Student: The target is adenosylmethionine decarboxylase from a Desulfurococcaceae archaeon: MGEDRVVGKHVFGELYGISDTQPDKLRELLLRAAEVANMHVVDSMVYDRGTVYGAVVLVEESHLAIHVFRGFSYALLDIYTCGDKSTPEEAYEYVVRELKPARYTRSYVDRSSA

The starting design is a 78-residue minibinder: SGGPLSEEEKEALEEDVYERLQAKFKEYKGSERAQEAIIRFLVWLHEKFAAGEPDRDEVERRVEELFAEAKRIAEEDQ

The predicted pose of the binder on its target:
């Protein structure tokens, strides 16, 4: 039988009540989160559009990304991995611990064949 | 007629809407539910400008709807 296969672990959510910061500090934070999750960094980048700023870390297993909405104390955090040994939940909680939101959400999707 | 916005027009619209949203966000500091409604719209706005061709009339209509909703929520929370 054929089957729909979605390979990967996806942890994502929203952070409320955070303080604004600098894009380079977000990049460093995600680099540390990748280490916590046993992910292998390939490259990273930052951006700042004034209204929204953030960082992306490309790993061999996929990526980590954060978008901060300047002036709204709000961020979107997204961690995706195809690696069996990766622990994206640990990376997510590391970011939460460092950014200290007043509250946050976290959703996890793990779709692996067999 | 409402043709596609230039890049300058997109930037100006986004900045204008953002400033209005920030003012409302501060206005509703006493209502977490009203502030969350504004955040939901902010996420939609970000996706619209990042991935698509924003339509000025649609954006302005949705802003009006949001502000009416946020007002109702804030009044319920008092």
């Amino acid at each position: 039988m054929g089957e729909d296969r979605v390979v990967g672990k996806h942890v994502f959510g929203e952070l409320y009540g955070i303080s604004d910061t600098q894009p380079d500090k977000l990049r460093e934070l995600l680099l540390r989160a990748a280490e916590v999750a046993n992910m292998h960094v390939v490259d990273s980048m930052v951006y700042d559009r004034g209204t929204v700023y953030g960082a992306v870390v490309l790993v061999e297993e996929s990526h980590l990304a954060i978008h901060v909405f300047r002036g709204f104390s709000y961020a979107l955090l997204d961690i995706y991995t195809c690696g069996d040994k990766s622990t994206p939940e640990e990376a997510y909680e590391y970011v939460v611990r460092e950014l200290k939101p007043a509250r946050y959400t976290r959703s996890y999707v793990d779709r692996s064949s067999a | 007629s409402g043709g596609p916005l230039s890049e300058e027009e997109k930037e100006a619209l986004e900045e204008d809407v953002y400033e209005r949203l920030q003012a409302k966000f501060k206005e509703y500091k006493g209502s977490e539910r009203a502030q969350e409604a504004i955040i939901r719209f902010l996420v939609w706005l970000h996706e619209k400008f990042a991935a698509g061709e924003p339509d000025r009339d649609e954006v302005e209509r949705r802003v009006e709807e949001l502000f009416a909703e946020a007002k109702r929520i804030a009044e319920e929370d008092q």

How does it sit on the target?

Tutor: All structures and outcomes here are computed, not measured. The binder's first two helices lie against target strands and loops. Its Tyr18, Leu21, Gln22, Phe25, Ile38 and Leu42 surround the target's loop residue Phe72. Binder Ile39, Val43 and His46 cover a strand surface formed by target Tyr16, Val52, Phe69 and Tyr74, while binder Glu36 and Arg40 form salt bridges.

Student: Call the best design so far the parent sequence. In binder helix 2, Leu42 rests against target Phe69 and Phe72. What is the expected outcome of Leu42→His?

Tutor: Binding is likely impaired. Histidine touches both rings and new contacts appear elsewhere, but binder Tyr18 and Gln22 lose their hydrogen bonds to the backbone of target Thr51 and Arg70. A polar ring may fit this hydrophobic spot poorly, so leucine stays.

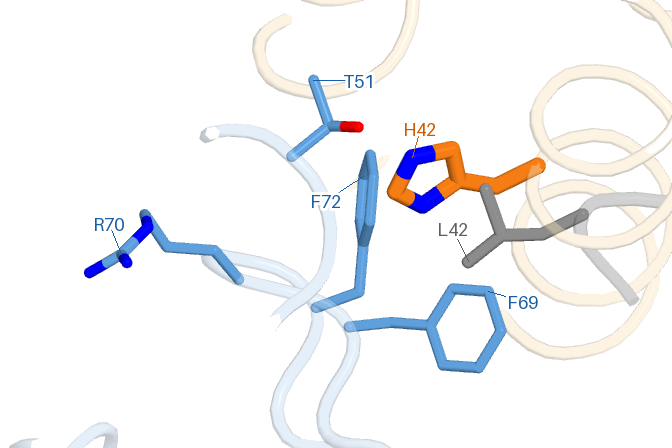
Leu42→His near target Thr51, Phe69, Arg70 and Phe72, with the old side chain gray, the new one orange and target residues blue. Each close-up shows one of several predicted models, with close polar atoms joined by dashes; some don't hold up in repeat predictions, and the text doesn't count them.

Student: Arg40, also in helix 2, forms a salt bridge with target Glu14 and hydrogen bonds with target Tyr16 and Tyr74. Is the binder worse after Arg40→Asp?

Tutor: No, it is predicted to bind about the same, and the edit is not kept. Aspartate makes no lasting contact, which suggests those polar interactions add little net benefit.

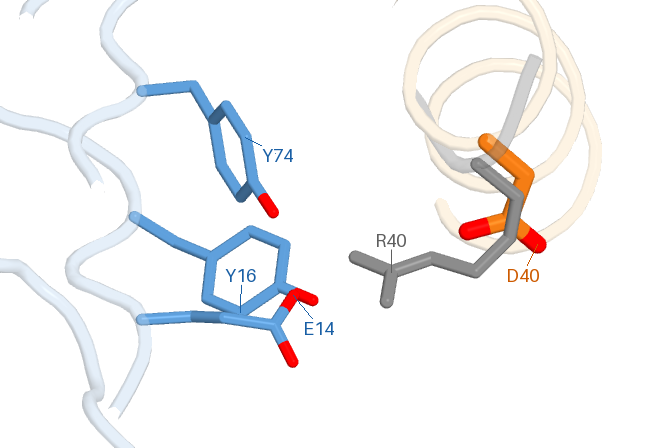
Arg40→Asp beside target Glu14, Tyr16 and Tyr74.

Student: Tell me whether replacing that same arginine through Arg40→Phe affects binding.

Tutor: It seems to: predicted binding weakens, so arginine stays. Phenylalanine has no stable partner, but neither does aspartate, so the contacts don't explain the difference.

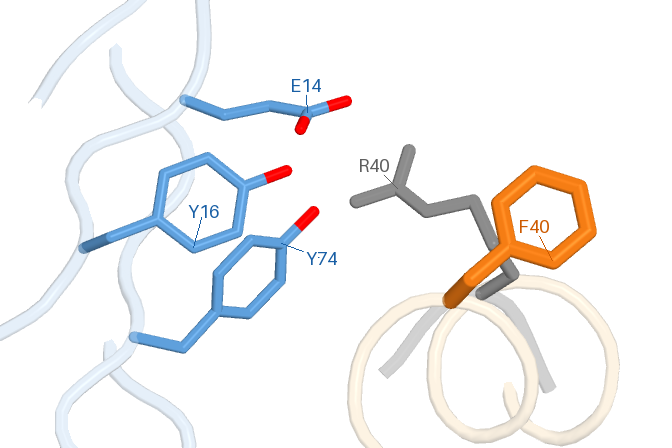
Arg40→Phe beside target Glu14, Tyr16 and Tyr74.

Student: Leu66, in binder helix 3, lies off the interface. Is Leu66→Val a help, a hindrance or neither?

Tutor: Neither, by prediction, and leucine stays. Valine doesn't reach the target either. Binder Tyr18 loses its hydrogen bond to target Thr51, at no evident cost.

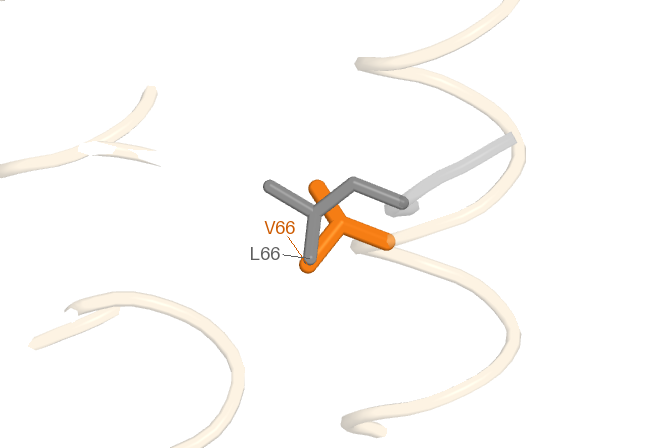
Leu66→Val, with no target residue close enough to draw.

Student: Glu36 in helix 2 pairs with target Arg103. I'm curious whether Glu36→Asp leaves the target bound more firmly.

Tutor: Yes, more firmly as modelled, and this variant becomes the parent sequence. Aspartate keeps the salt bridge, and binder Glu32 now pairs with Arg103 too, while binder Arg40 loses its bonds to target Glu14 and Tyr16. The shorter acid may draw Arg103 within reach of both carboxylates.

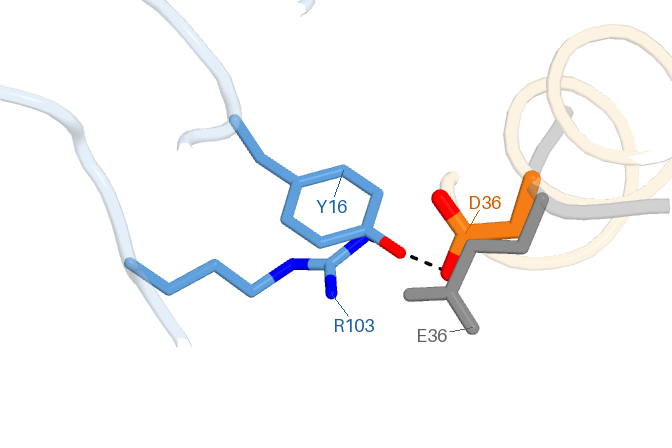
Glu36→Asp with target Tyr16 and Arg103.

Student: Back to binder Leu42, against target Phe69 and Phe72. What is expected of Leu42→Ala?

Tutor: Binding is likely improved, so alanine joins Asp36 in the parent sequence. It touches only Phe72. A small nonpolar side chain may let the helix settle more comfortably than leucine or histidine does.

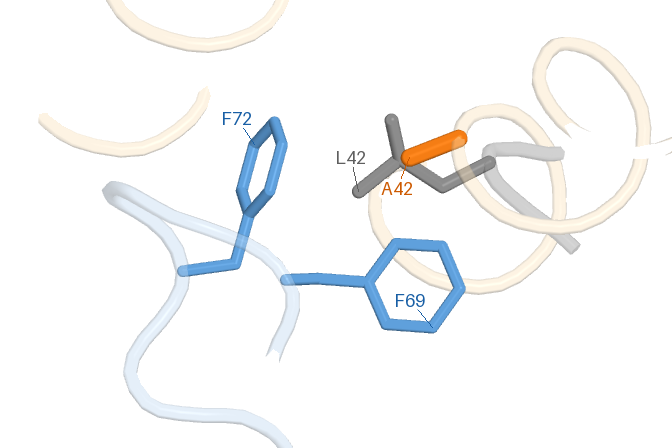
Leu42→Ala with target Phe69 and Phe72.

Student: Binder Arg40 now only grazes target Glu14 and Tyr16. Is binding worse after Arg40→Ser?

Tutor: No, it is computed to be about the same, so the parent sequence stands. Serine holds on to nothing, but there was probably little left to lose.

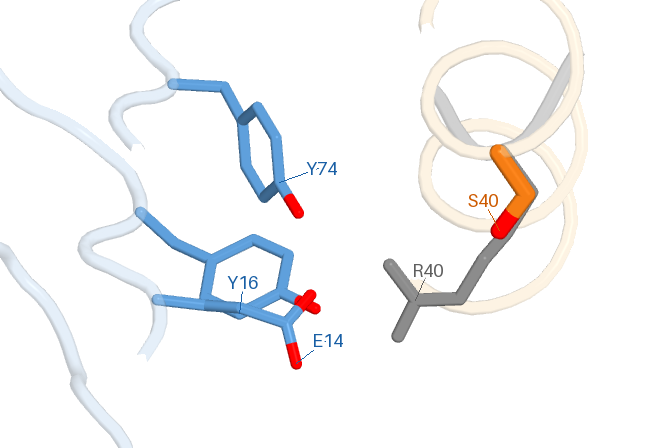
Arg40→Ser near target Glu14, Tyr16 and Tyr74.

Student: Ile38 in helix 2 leans on target Phe72. Does Ile38→Glu affect binding?

Tutor: It doesn't appear to in the predictions, and isoleucine stays. Glutamate only brushes the ring, so this position may be peripheral enough for a charge to turn toward water.

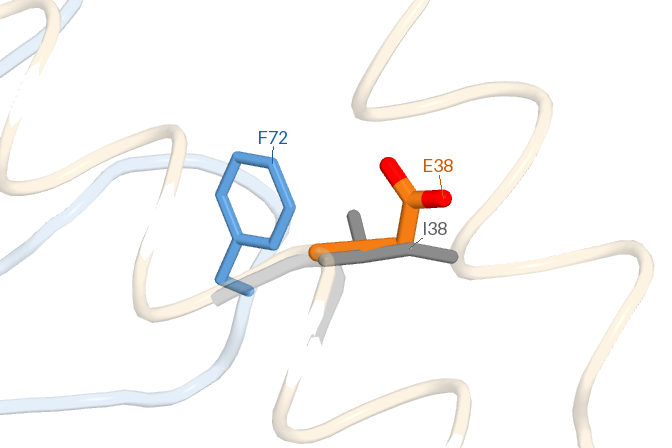
Ile38→Glu next to target Phe72.

Student: Leu21 and Phe25 meet target Phe72 from binder helix 1. What is your verdict on Leu21→Ile/Phe25→Met?

Tutor: A predicted hindrance, so both edits are dropped. Both new residues still touch Phe72. Their shapes may match the ring less well, but neither edit can be blamed alone.

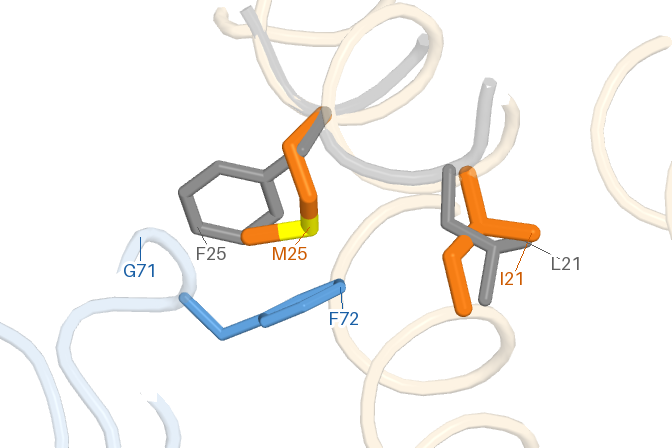
Leu21→Ile/Phe25→Met with target Gly71 and Phe72.

Student: The binder's own Glu14, in helix 1, forms a salt bridge with target Arg49. Does Glu14→Lys give a firmer hold?

Tutor: No, the expected hold is about as firm, and glutamate stays. Lysine gives up the bridge and just skims target Thr51, suggesting that this ion pair is dispensable.

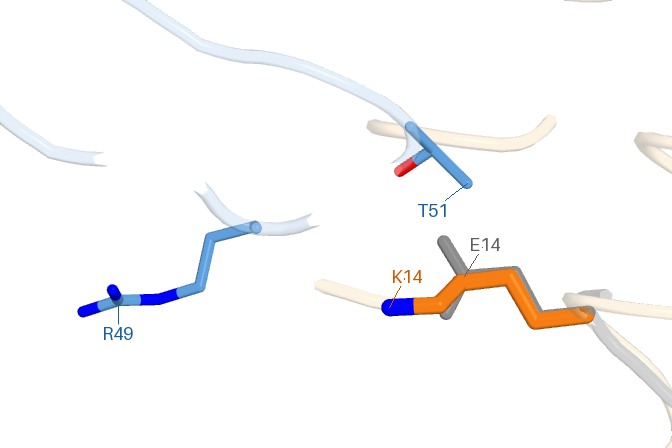
Binder Glu14→Lys near target Arg49 and Thr51.

Student: In helix 2, Ile39 contacts target Tyr16 and Tyr74, and His46 contacts target Val52 and Phe69. What is the expected outcome of Ile39→Phe/His46→Leu?

Tutor: Binding is likely impaired severely, and the variant is discarded. Phe39 meets target Phe69, Phe72 and Tyr74 but leaves Tyr16, while Leu46 keeps Phe69 and trades Val52 for target Thr51. Binder Glu32 also stops packing against target Arg103. The helix may sit differently on the strands, through either edit or both.

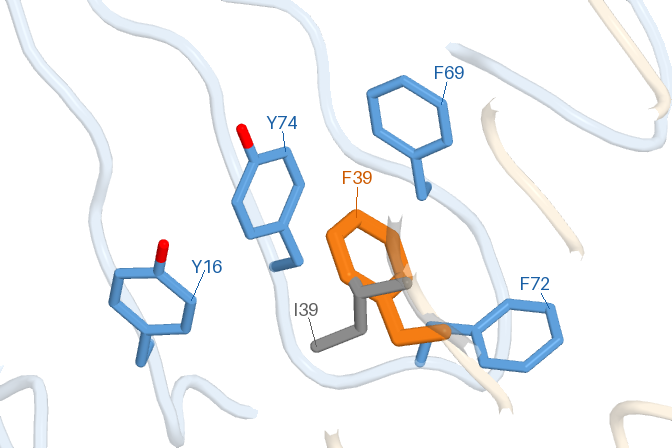
Ile39→Phe among target Tyr16, Phe69, Phe72 and Tyr74.

Student: Binder Arg40 still has only glancing contact with target Glu14 and Tyr16. Is the binder worse after Arg40→Tyr?

Tutor: No, modelled binding is about the same, so arginine remains. Tyrosine lies against target Tyr16 and hydrogen-bonds to it, a reminder that added contacts need not bring a gain.

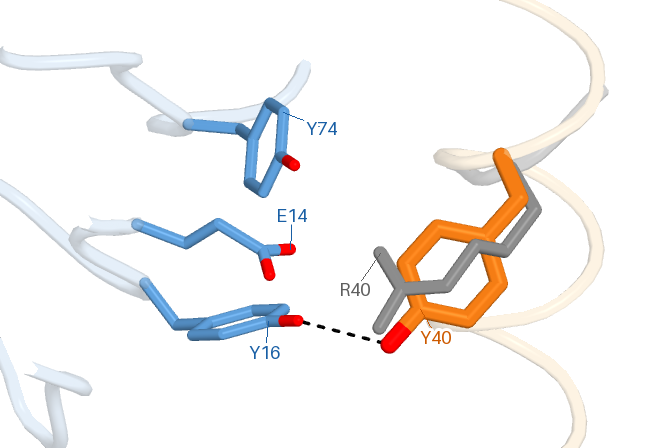
Arg40→Tyr with target Glu14, Tyr16 and Tyr74.

Student: Binder Leu21 sits against target Phe72. Tell me whether Leu21→Tyr affects binding.

Tutor: It seems to: computed binding weakens, and leucine stays. Tyrosine still touches Phe72, and binder Glu14 even gains a hydrogen bond and packing with target Thr51. The contacts don't explain the loss, though the larger ring might crowd the site.

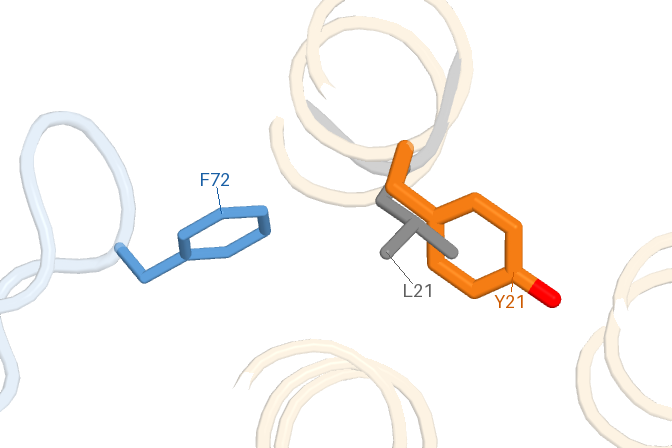
Leu21→Tyr beside target Phe72.

Student: In helix 1, Gln22 hydrogen-bonds to the backbone of target Arg70, and both it and Phe25 touch target Phe72. Is Gln22→Leu/Phe25→His a help, a hindrance or neither?

Tutor: A predicted help, and both edits enter the parent sequence. Leu22 gives up the hydrogen bond and nestles against target Gly71 and Phe72. His25 keeps contact with Phe72, while binder Leu21 loses it. Nonpolar cover may suit this loop, but the credit belongs to the pair.

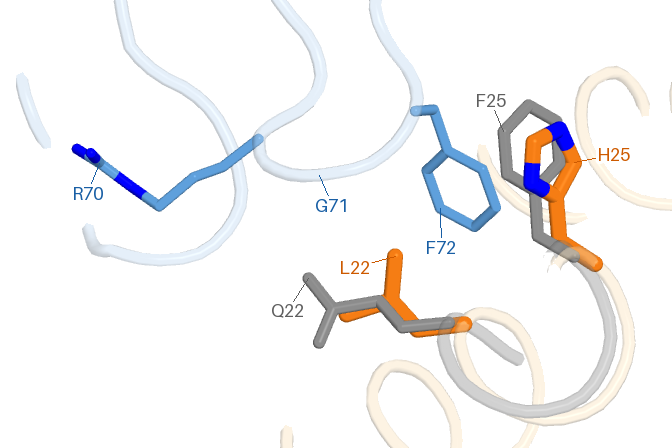
Gln22→Leu/Phe25→His with target Arg70, Gly71 and Phe72.

Student: Glu11 in helix 1 has no regular partner on the target. I wonder whether Glu11→Arg leaves the target held more firmly.

Tutor: No, about as firmly in the prediction, so glutamate stays. Arginine finds no partner either, which probably makes the charge reversal harmless.

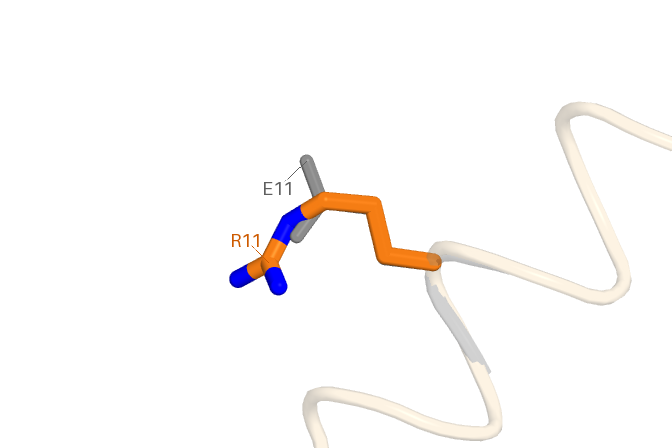
Glu11→Arg, with no target residue near enough to show.

Student: Glu60 in helix 3 is also clear of the target. What is expected of Glu60→Leu?

Tutor: Binding is likely comparable, and the edit is not kept. Leucine stays out of contact, presumably too distant to matter.

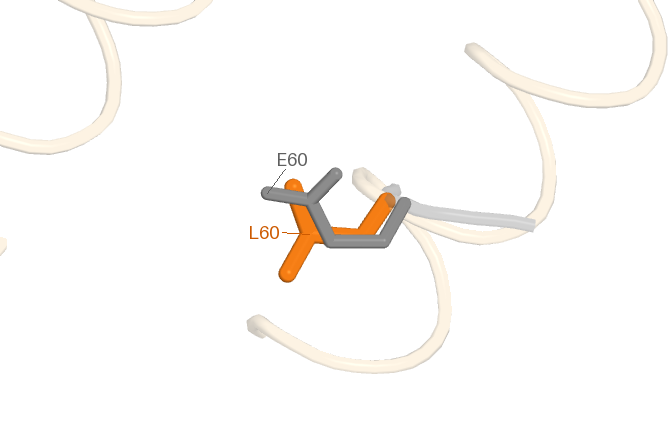
Glu60→Leu, with no target residue within drawing range.

Student: Which design comes out best overall?

Tutor: The one carrying Gln22→Leu/Phe25→His/Glu36→Asp/Leu42→Ala: SGGPLSEEEKEALEEDVYERLLAKHKEYKGSERAQDAIIRFAVWLHEKFAAGEPDRDEVERRVEELFAEAKRIAEEDQ

It is predicted to bind far better than the starting design, with a confidently modelled interface.

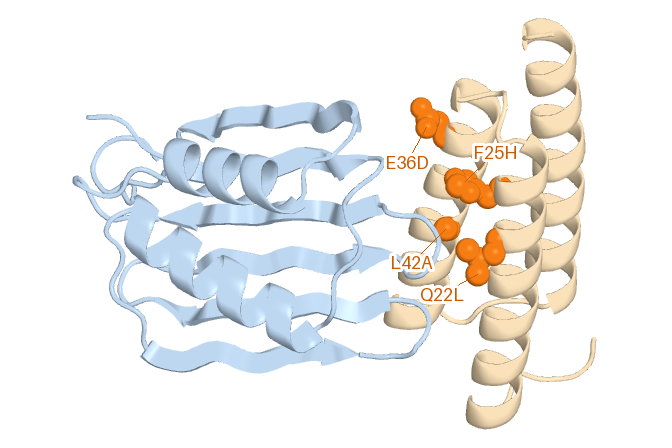
The whole final complex, with the target pale blue, the binder pale orange and side chains that differ from the start as orange spheres.

Student: What does this target want from a binder?

Tutor: The predictions favor a close, mostly nonpolar enclosure around target Phe72, built from binder Tyr18, Leu22, His25, Ile38, Ile39 and Ala42. Tyr18 also hydrogen-bonds to the backbone of target Thr51 and Arg70. Position 42 does best with a small side chain, and Leu22 and His25 are supported only as a pair.

On the target's strands, they favor acids at binder positions 32 and 36 facing Arg103, with the shorter aspartate at 36. Aliphatic Ile39 and Val43, together with His46, cover target Tyr16, Val52, Phe69 and Tyr74. The roles of Tyr18, Glu32 and Val43 rest on contacts alone.

They disfavor histidine at 42, tyrosine at 21, phenylalanine at 40, Leu21→Ile/Phe25→Met and especially Ile39→Phe/His46→Leu. The other edits at binder position 40, and those at 11, 14, 38, 60 and 66, make little predicted difference.